Client: The target is a bacterial DUF433 domain-containing protein: MKFERITINPEICTGKPCIRGLRFPVSRLLGLLAAGDTREEILAQFPYLEPEDIEDALRYAAWLAEDEVVEFAR

The starting binder is a nanobody: EVQLVESGGGLVQPGRSLTLSCAASGFTVEDAINGWYRQAPGKQRELVAAIDSKTIYDADSVKGRFTISRDNAKNSIYLQMNSLRPEDTALYYCAAETTDDDDPYTYWGQGTQVTVSS

The two are predicted to dock like this:
């Protein structure tokens, strides 16, 4: 499985997965969705993002959830 | 504490230029995505320009006229506004998208008014 829009660079956001080399973590994008922002609202607020960035972030999260995952408290 | 302080707004004639400045404290501008937003009366706030390691966004309405830049040594962000038009009249805000776990993701300045009028 490859995620063409997800970058990991130790010098950017301390190595967190980010969108296309931008200082915009995947976790921030997922957090906006989890808070109830629509895709349209996110793209209006951050017009340097693209619709496929959101879809790749979601596919990446789905891949992580299927892989061996750290235990959550609960 | 994070602060963003805008300056450089004012009343100018159409066709003239103006430079907005945004002095940041409490974080390093190099570690954030920084942007300039504007809000005209009766309109929604819109992103005008944004910068990461380089310019990553220019609104179509200002393309070729406005330039965002960053001075890491002064921890400051600038907006050079050329060929100003009456429709550029707005309250201009500096914003920072930080990624530190302990900080909010977005910080806003108080805004500086730009009025373009004959």
């Amino acid at each position: 499985m490859k995620f063409e829009r997800i970058t990991i660079n130790p010098e950017i956001c301390t190595g967190k997965p980010c969108i296309r080399g931008l200082r915009f973590p995947v976790s921030r994008l997922l957090g906006l969705l989890a808070a109830g922002d629509t895709r349209e609202e996110i793209l209006a607020q951050f017009p340097y993002l693209e619709p496929e960035d959101i879809e790749d972030a979601l596919r990446y999260a789905a891949w992580l959830a299927e892989d061996e995952v750290v235990e959550f408290a609960r | 504490e994070v602060q963003l302080v805008e300056s450089g707004g004012g009343l100018v004639q159409p066709g003239r230029s103006l430079t907005l400045s945004c002095a940041a404290s409490g974080f390093t501008v190099e570690d954030a995505i920084n942007g300039w937003y504007r809000q005209a009366p009766g309109k929604q706030r819109e992103l005008v320009a944004a910068i990461d390691s380089k310019t990553i966004y220019d609104a179509d309405s200002v393309k070729g006229r406005f330039t965002i830049s960053r001075d890491n040594a002064k921890n400051s962000i600038y907006l050079q506004m050329n060929s100003l038009r009456p429709e550029d009249t707005a309250l201009y805000y500096c914003a920072a998208e930080t990624t530190d776990d302990d900080d909010p993701y977005t910080y806003w300045g108080q805004g500086t008014q730009v009025t373009v009028s004959s």

What does the site look like?

Consultant: It combines nonpolar residues, including Leu22, Phe24, Phe46, Pro47 and Tyr48, with the positively charged Arg23 in a loop and Arg28 in a helix. The nanobody meets it with all three CDR loops and some framework. Numbering is sequential along each chain, with no antibody scheme. All structures and outcomes here are computed predictions, untested by experiment.

Client: How does the first trial, D31Q in the binder's CDR1, fare?

Consultant: It is predicted to be neutral. Asp31 only grazes the target's Arg23, while Gln31 hydrogen-bonds to it. The new bond brings no evident gain, so the start remains the best design so far.

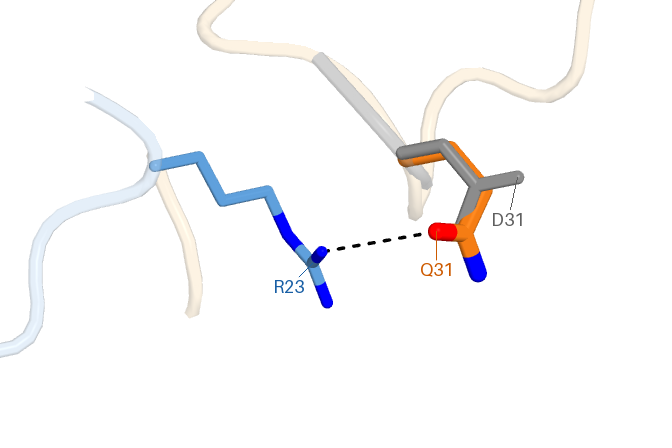
D31Q beside the target's Arg23, with the old side chain gray, the new one orange and target residues blue. Here and below, any dashes link polar atoms that lie close in one sampled model; some don't hold up in repeat predictions, and the text doesn't count them.

Client: What about I33H, also in CDR1?

Consultant: Predicted binding is greatly reduced. Ile33 rests against the target's Arg23, Phe24 and Tyr48, whereas the histidine variant has no reliable placement, so its contacts are unknown. A polar ring probably suits this aromatic patch poorly.

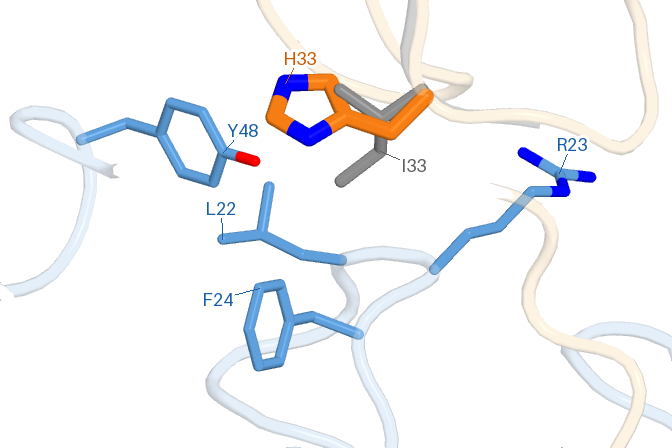
I33H laid onto the earlier pose, with the target's Leu22, Arg23, Phe24 and Tyr48.

Client: And I33V?

Consultant: It comes out behind in the prediction, though less so than histidine, and its pose is also uncertain. Valine is branched and nonpolar like isoleucine but one carbon smaller, which suggests that reach matters too.

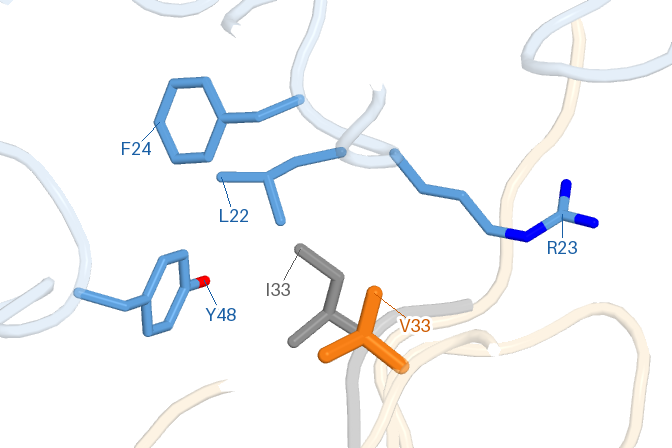
I33V with the target's Leu22, Arg23, Phe24 and Tyr48.

Client: What happens with A32Y in CDR1 plus I56T in CDR2?

Consultant: The pair is predicted to be deleterious. Ala32 only brushes the target's Arg23, while Ile56 lies against its Leu22 and Tyr48. The variant cannot be placed confidently. Smaller, polar threonine may weaken that packing, but the bulky tyrosine could also be responsible.

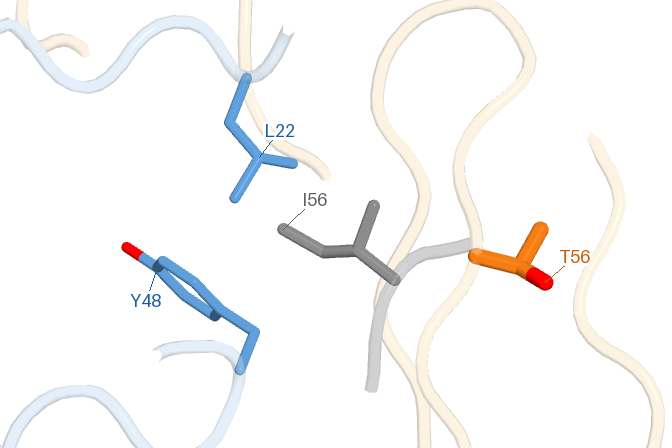
I56T with the target's Leu22 and Tyr48.

Client: And I56T with Y105E in CDR3?

Consultant: This falls far behind in the prediction, with no dependable pose. Tyr105 leans on the target's Arg28 and makes a backbone hydrogen bond with it. Glutamate offers a complementary charge but removes the ring, so packing may suffer at both mutated positions.

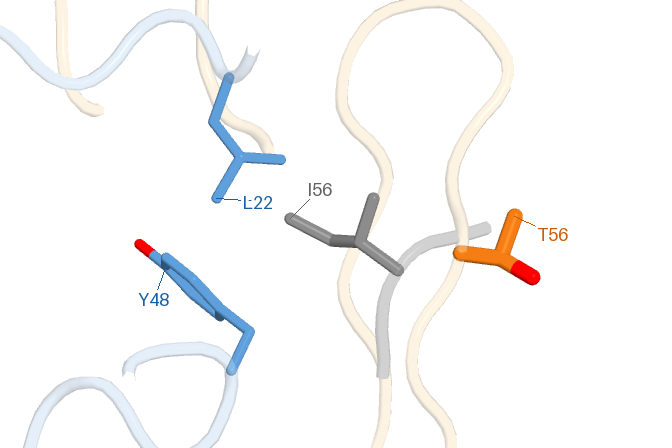
I56T laid onto the earlier pose, with the target's Leu22 and Tyr48.

Client: What if Y105E comes with D52L in CDR2?

Consultant: Predicted binding is sharply reduced, and the new contacts are unclear. Asp52 holds the target's Arg23 through a salt bridge, packing and a hydrogen bond to its backbone. Leucine's side chain can make neither polar interaction, a plausible cost, though inseparable here from that of Y105E.

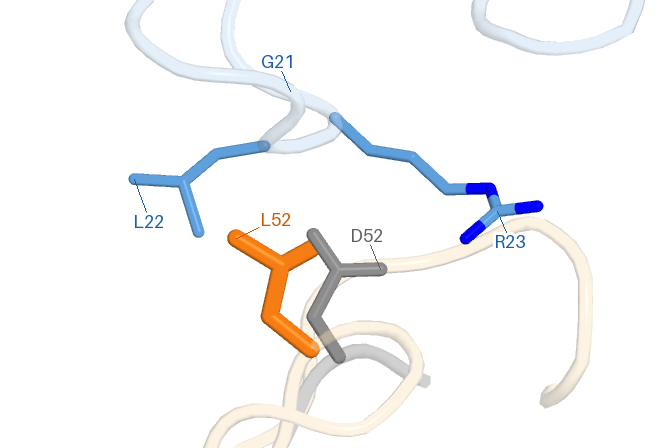
D52L laid onto the earlier pose, with the target's Gly21, Leu22 and Arg23.

Client: How about A32V with D52E?

Consultant: They are predicted to be strongly deleterious, leaving the pose unsettled. Glutamate keeps the charge of Asp52, but its extra carbon may spoil the fit to the backbone of the target's Arg23. Added bulk at binder position 32 could contribute.

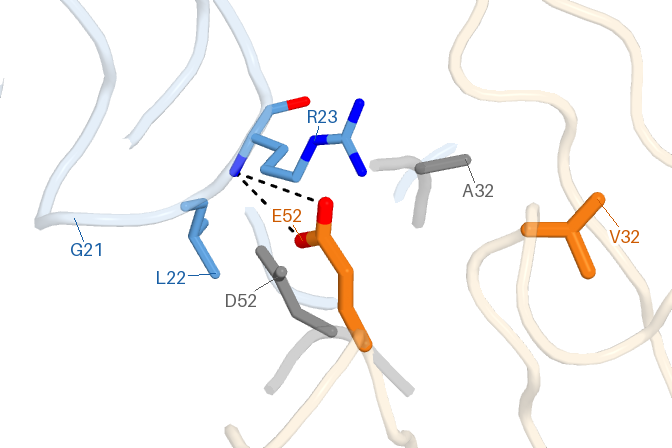
D52E and A32V with the target's Gly21, Leu22 and Arg23.

Client: And D52L with T99V in CDR3?

Consultant: That trial comes out far behind in the prediction, without a trustworthy placement. Thr99 sits against the target's Cys13 and Pro25, and valine keeps its shape but lacks its hydroxyl. Losing Asp52's hold on the target's Arg23 is a likely cause, though neither mutation is tested alone.

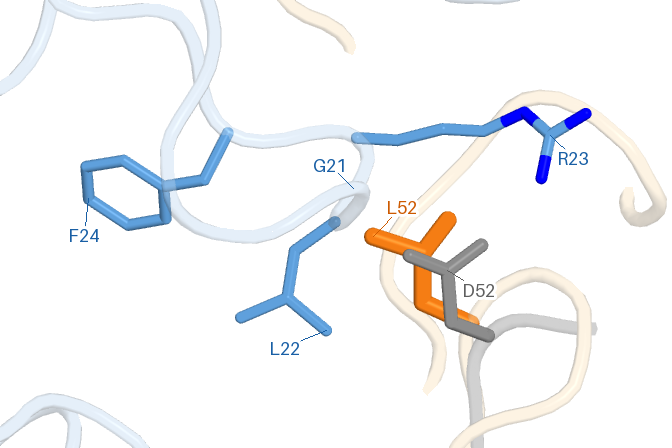
D52L laid onto the earlier pose, with the target's Gly21, Leu22, Arg23 and Phe24.

Client: What does T99D do?

Consultant: Predicted binding is improved, and this becomes the best design so far. Asp99 keeps threonine's contact with the target's Cys13 and loses the one with Pro25, which does not explain the gain. A negative charge may simply suit the surroundings, which include the target's Lys16 and Arg23.

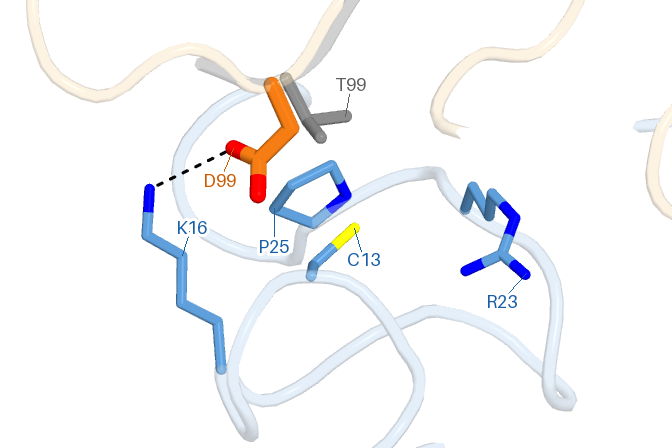
T99D with the target's Cys13, Lys16, Arg23 and Pro25.

Client: With T99D carried forward, how does I33N fare?

Consultant: It is predicted to be highly deleterious, and no clear pose emerges. Polar asparagine presumably cannot replace the hydrocarbon surface that Ile33 presents to the target's Arg23, Phe24 and Tyr48.

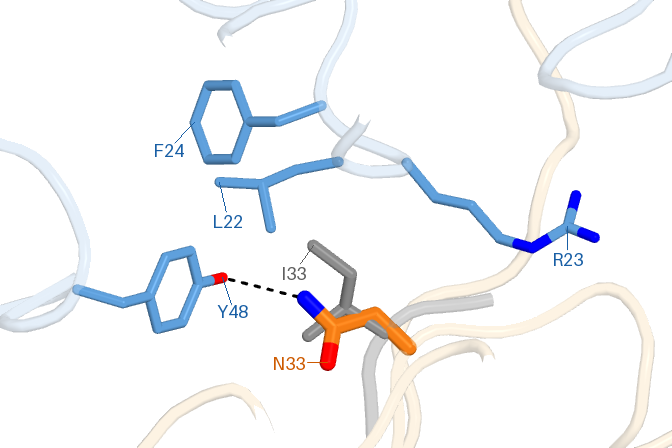
I33N with the target's Leu22, Arg23, Phe24 and Tyr48.

Client: What about D52E with E97Q in CDR3?

Consultant: Predicted binding drops steeply, and the variant's placement is uncertain. Glu97 forms a salt bridge with the target's Arg28 and touches its Phe46. Glutamine removes that charge, while D52E lengthens a side chain fitted to the target's Arg23. Either could account for the loss.

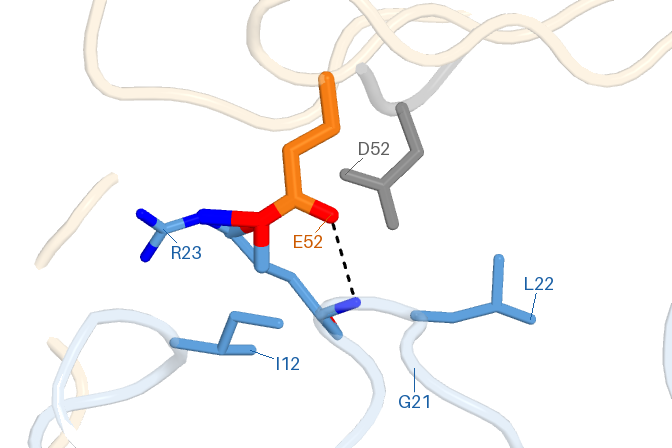
D52E with the target's Ile12, Gly21, Leu22 and Arg23.

Client: And E97K alone?

Consultant: It lands far behind in the prediction, with no reliable pose. Lysine puts a positive charge where Glu97 pairs with the target's Arg28, so attraction probably turns into repulsion.

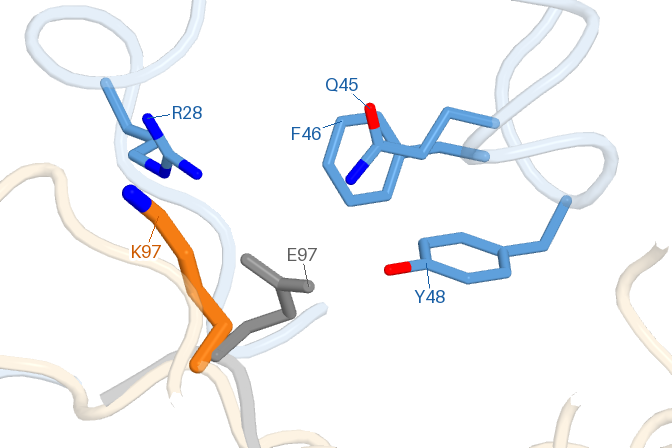
E97K laid onto the earlier pose, with the target's Arg28, Gln45, Phe46 and Tyr48.

Client: How does A50L in CDR2 do?

Consultant: Predicted binding is much reduced. The methyl group of Ala50 meets the target's Tyr48, and the leucine variant finds no convincing placement. Both residues are nonpolar, so lack of room is the likely problem.

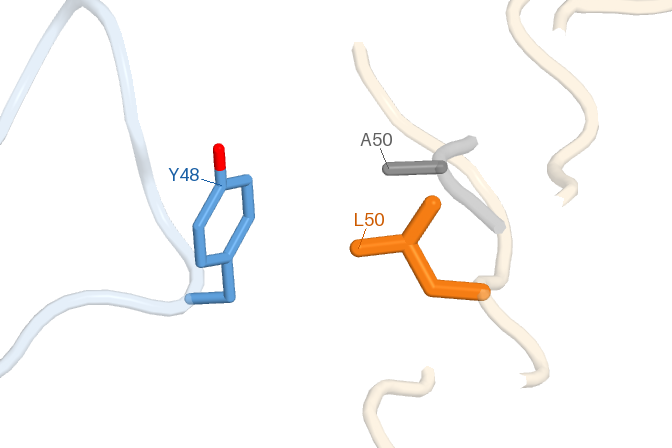
A50L with the target's Tyr48.

Client: What of A32D with I56W?

Consultant: Together they are predicted to be strongly deleterious, and their contacts cannot be assigned. Tryptophan may be too large for the place Ile56 fills against the target's Leu22 and Tyr48, or a charge may be poorly tolerated at binder position 32.

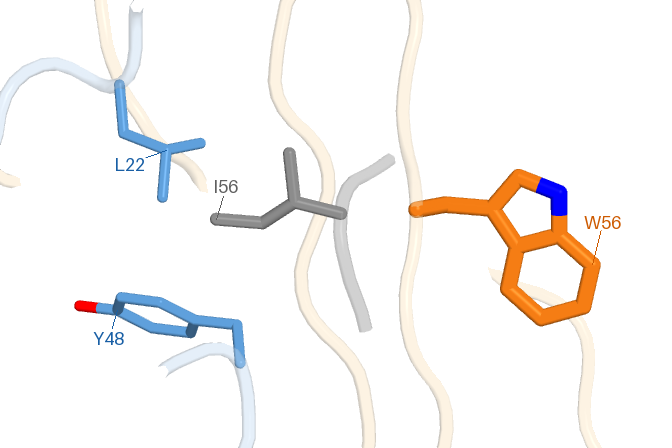
I56W with the target's Leu22 and Tyr48.

Client: And I33T with E97I?

Consultant: The pair comes out behind in the prediction. Thr33 hydrogen-bonds to the backbone of the target's Arg23 but gives up isoleucine's packing. Ile97 nestles against the target's Phe24, Arg28 and Phe46 but has no salt bridge. The new contacts apparently fail to repay the lost ones, so the best design so far still carries only T99D.

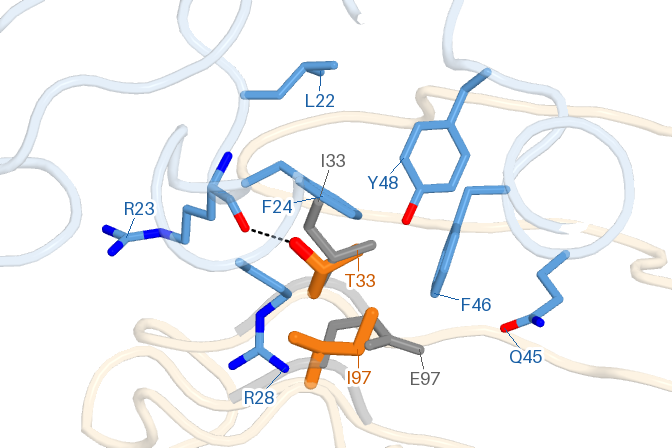
E97I and I33T with target residues including Arg23, Phe24, Arg28, Phe46 and Tyr48.

Client: What about T28S in CDR1 with S53D in CDR2?

Consultant: They are predicted to be beneficial, and both are kept. Binder position 28 makes no lasting target contact before or after. Neither does Ser53, but Asp53 forms a salt bridge with the target's Arg23. That plausibly outweighs a new close approach between the binder's Arg70 and the like-charged Arg23, although no trial separates the two mutations.

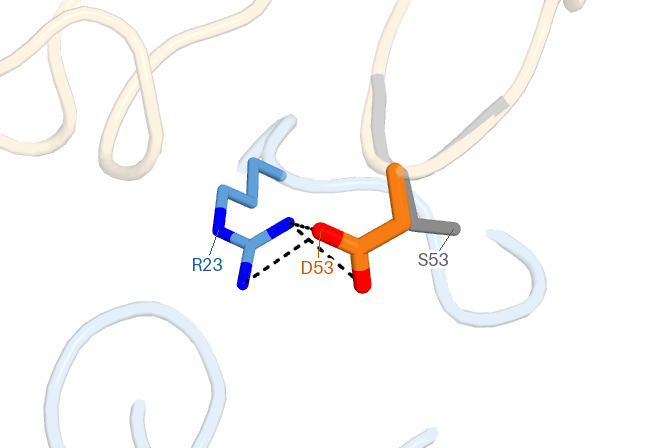
S53D with the target's Arg23.

Client: Which design is best overall?

Consultant: The one carrying T28S, S53D and T99D: EVQLVESGGGLVQPGRSLTLSCAASGFSVEDAINGWYRQAPGKQRELVAAIDDKTIYDADSVKGRFTISRDNAKNSIYLQMNSLRPEDTALYYCAAETDDDDDPYTYWGQGTQVTVSS

It comes out far ahead of the start in the prediction, with a moderately confident interface. Its CDR3 contacts differ from the start: Asp101 forms a salt bridge with the target's Lys16, Thr98 and Asp100 make backbone hydrogen bonds with the target's Arg28, and Tyr105 lies on the target's Gly31 and Leu32. Glu97 still touches the target's Phe46 but lacks its earlier salt bridge.

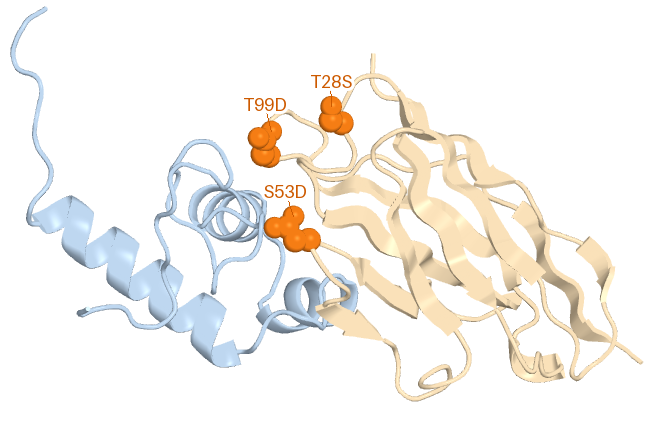
The whole final complex, with the target pale blue, the binder pale orange and side chains that differ from the start as orange spheres.

Client: So what does this target want from a binder?

Consultant: The predictions favor closely fitted nonpolar side chains around the target's Tyr48, with acidic residues nearby. On the binder, that means isoleucine at 33, small alanine at 50 and probably isoleucine at 56, supported by Tyr37, Leu47 and Tyr57, which no trial varies. They also favor aspartates at 52 and 53 facing the target's Arg23, glutamate at 97 and aspartate at 99, though the evidence for 52, 53 and 56 comes only from paired mutations. They argue against polar or smaller residues at 33, bulk at 50, a positive charge at 97 and, less certainly, replacing Asp52 or Tyr105.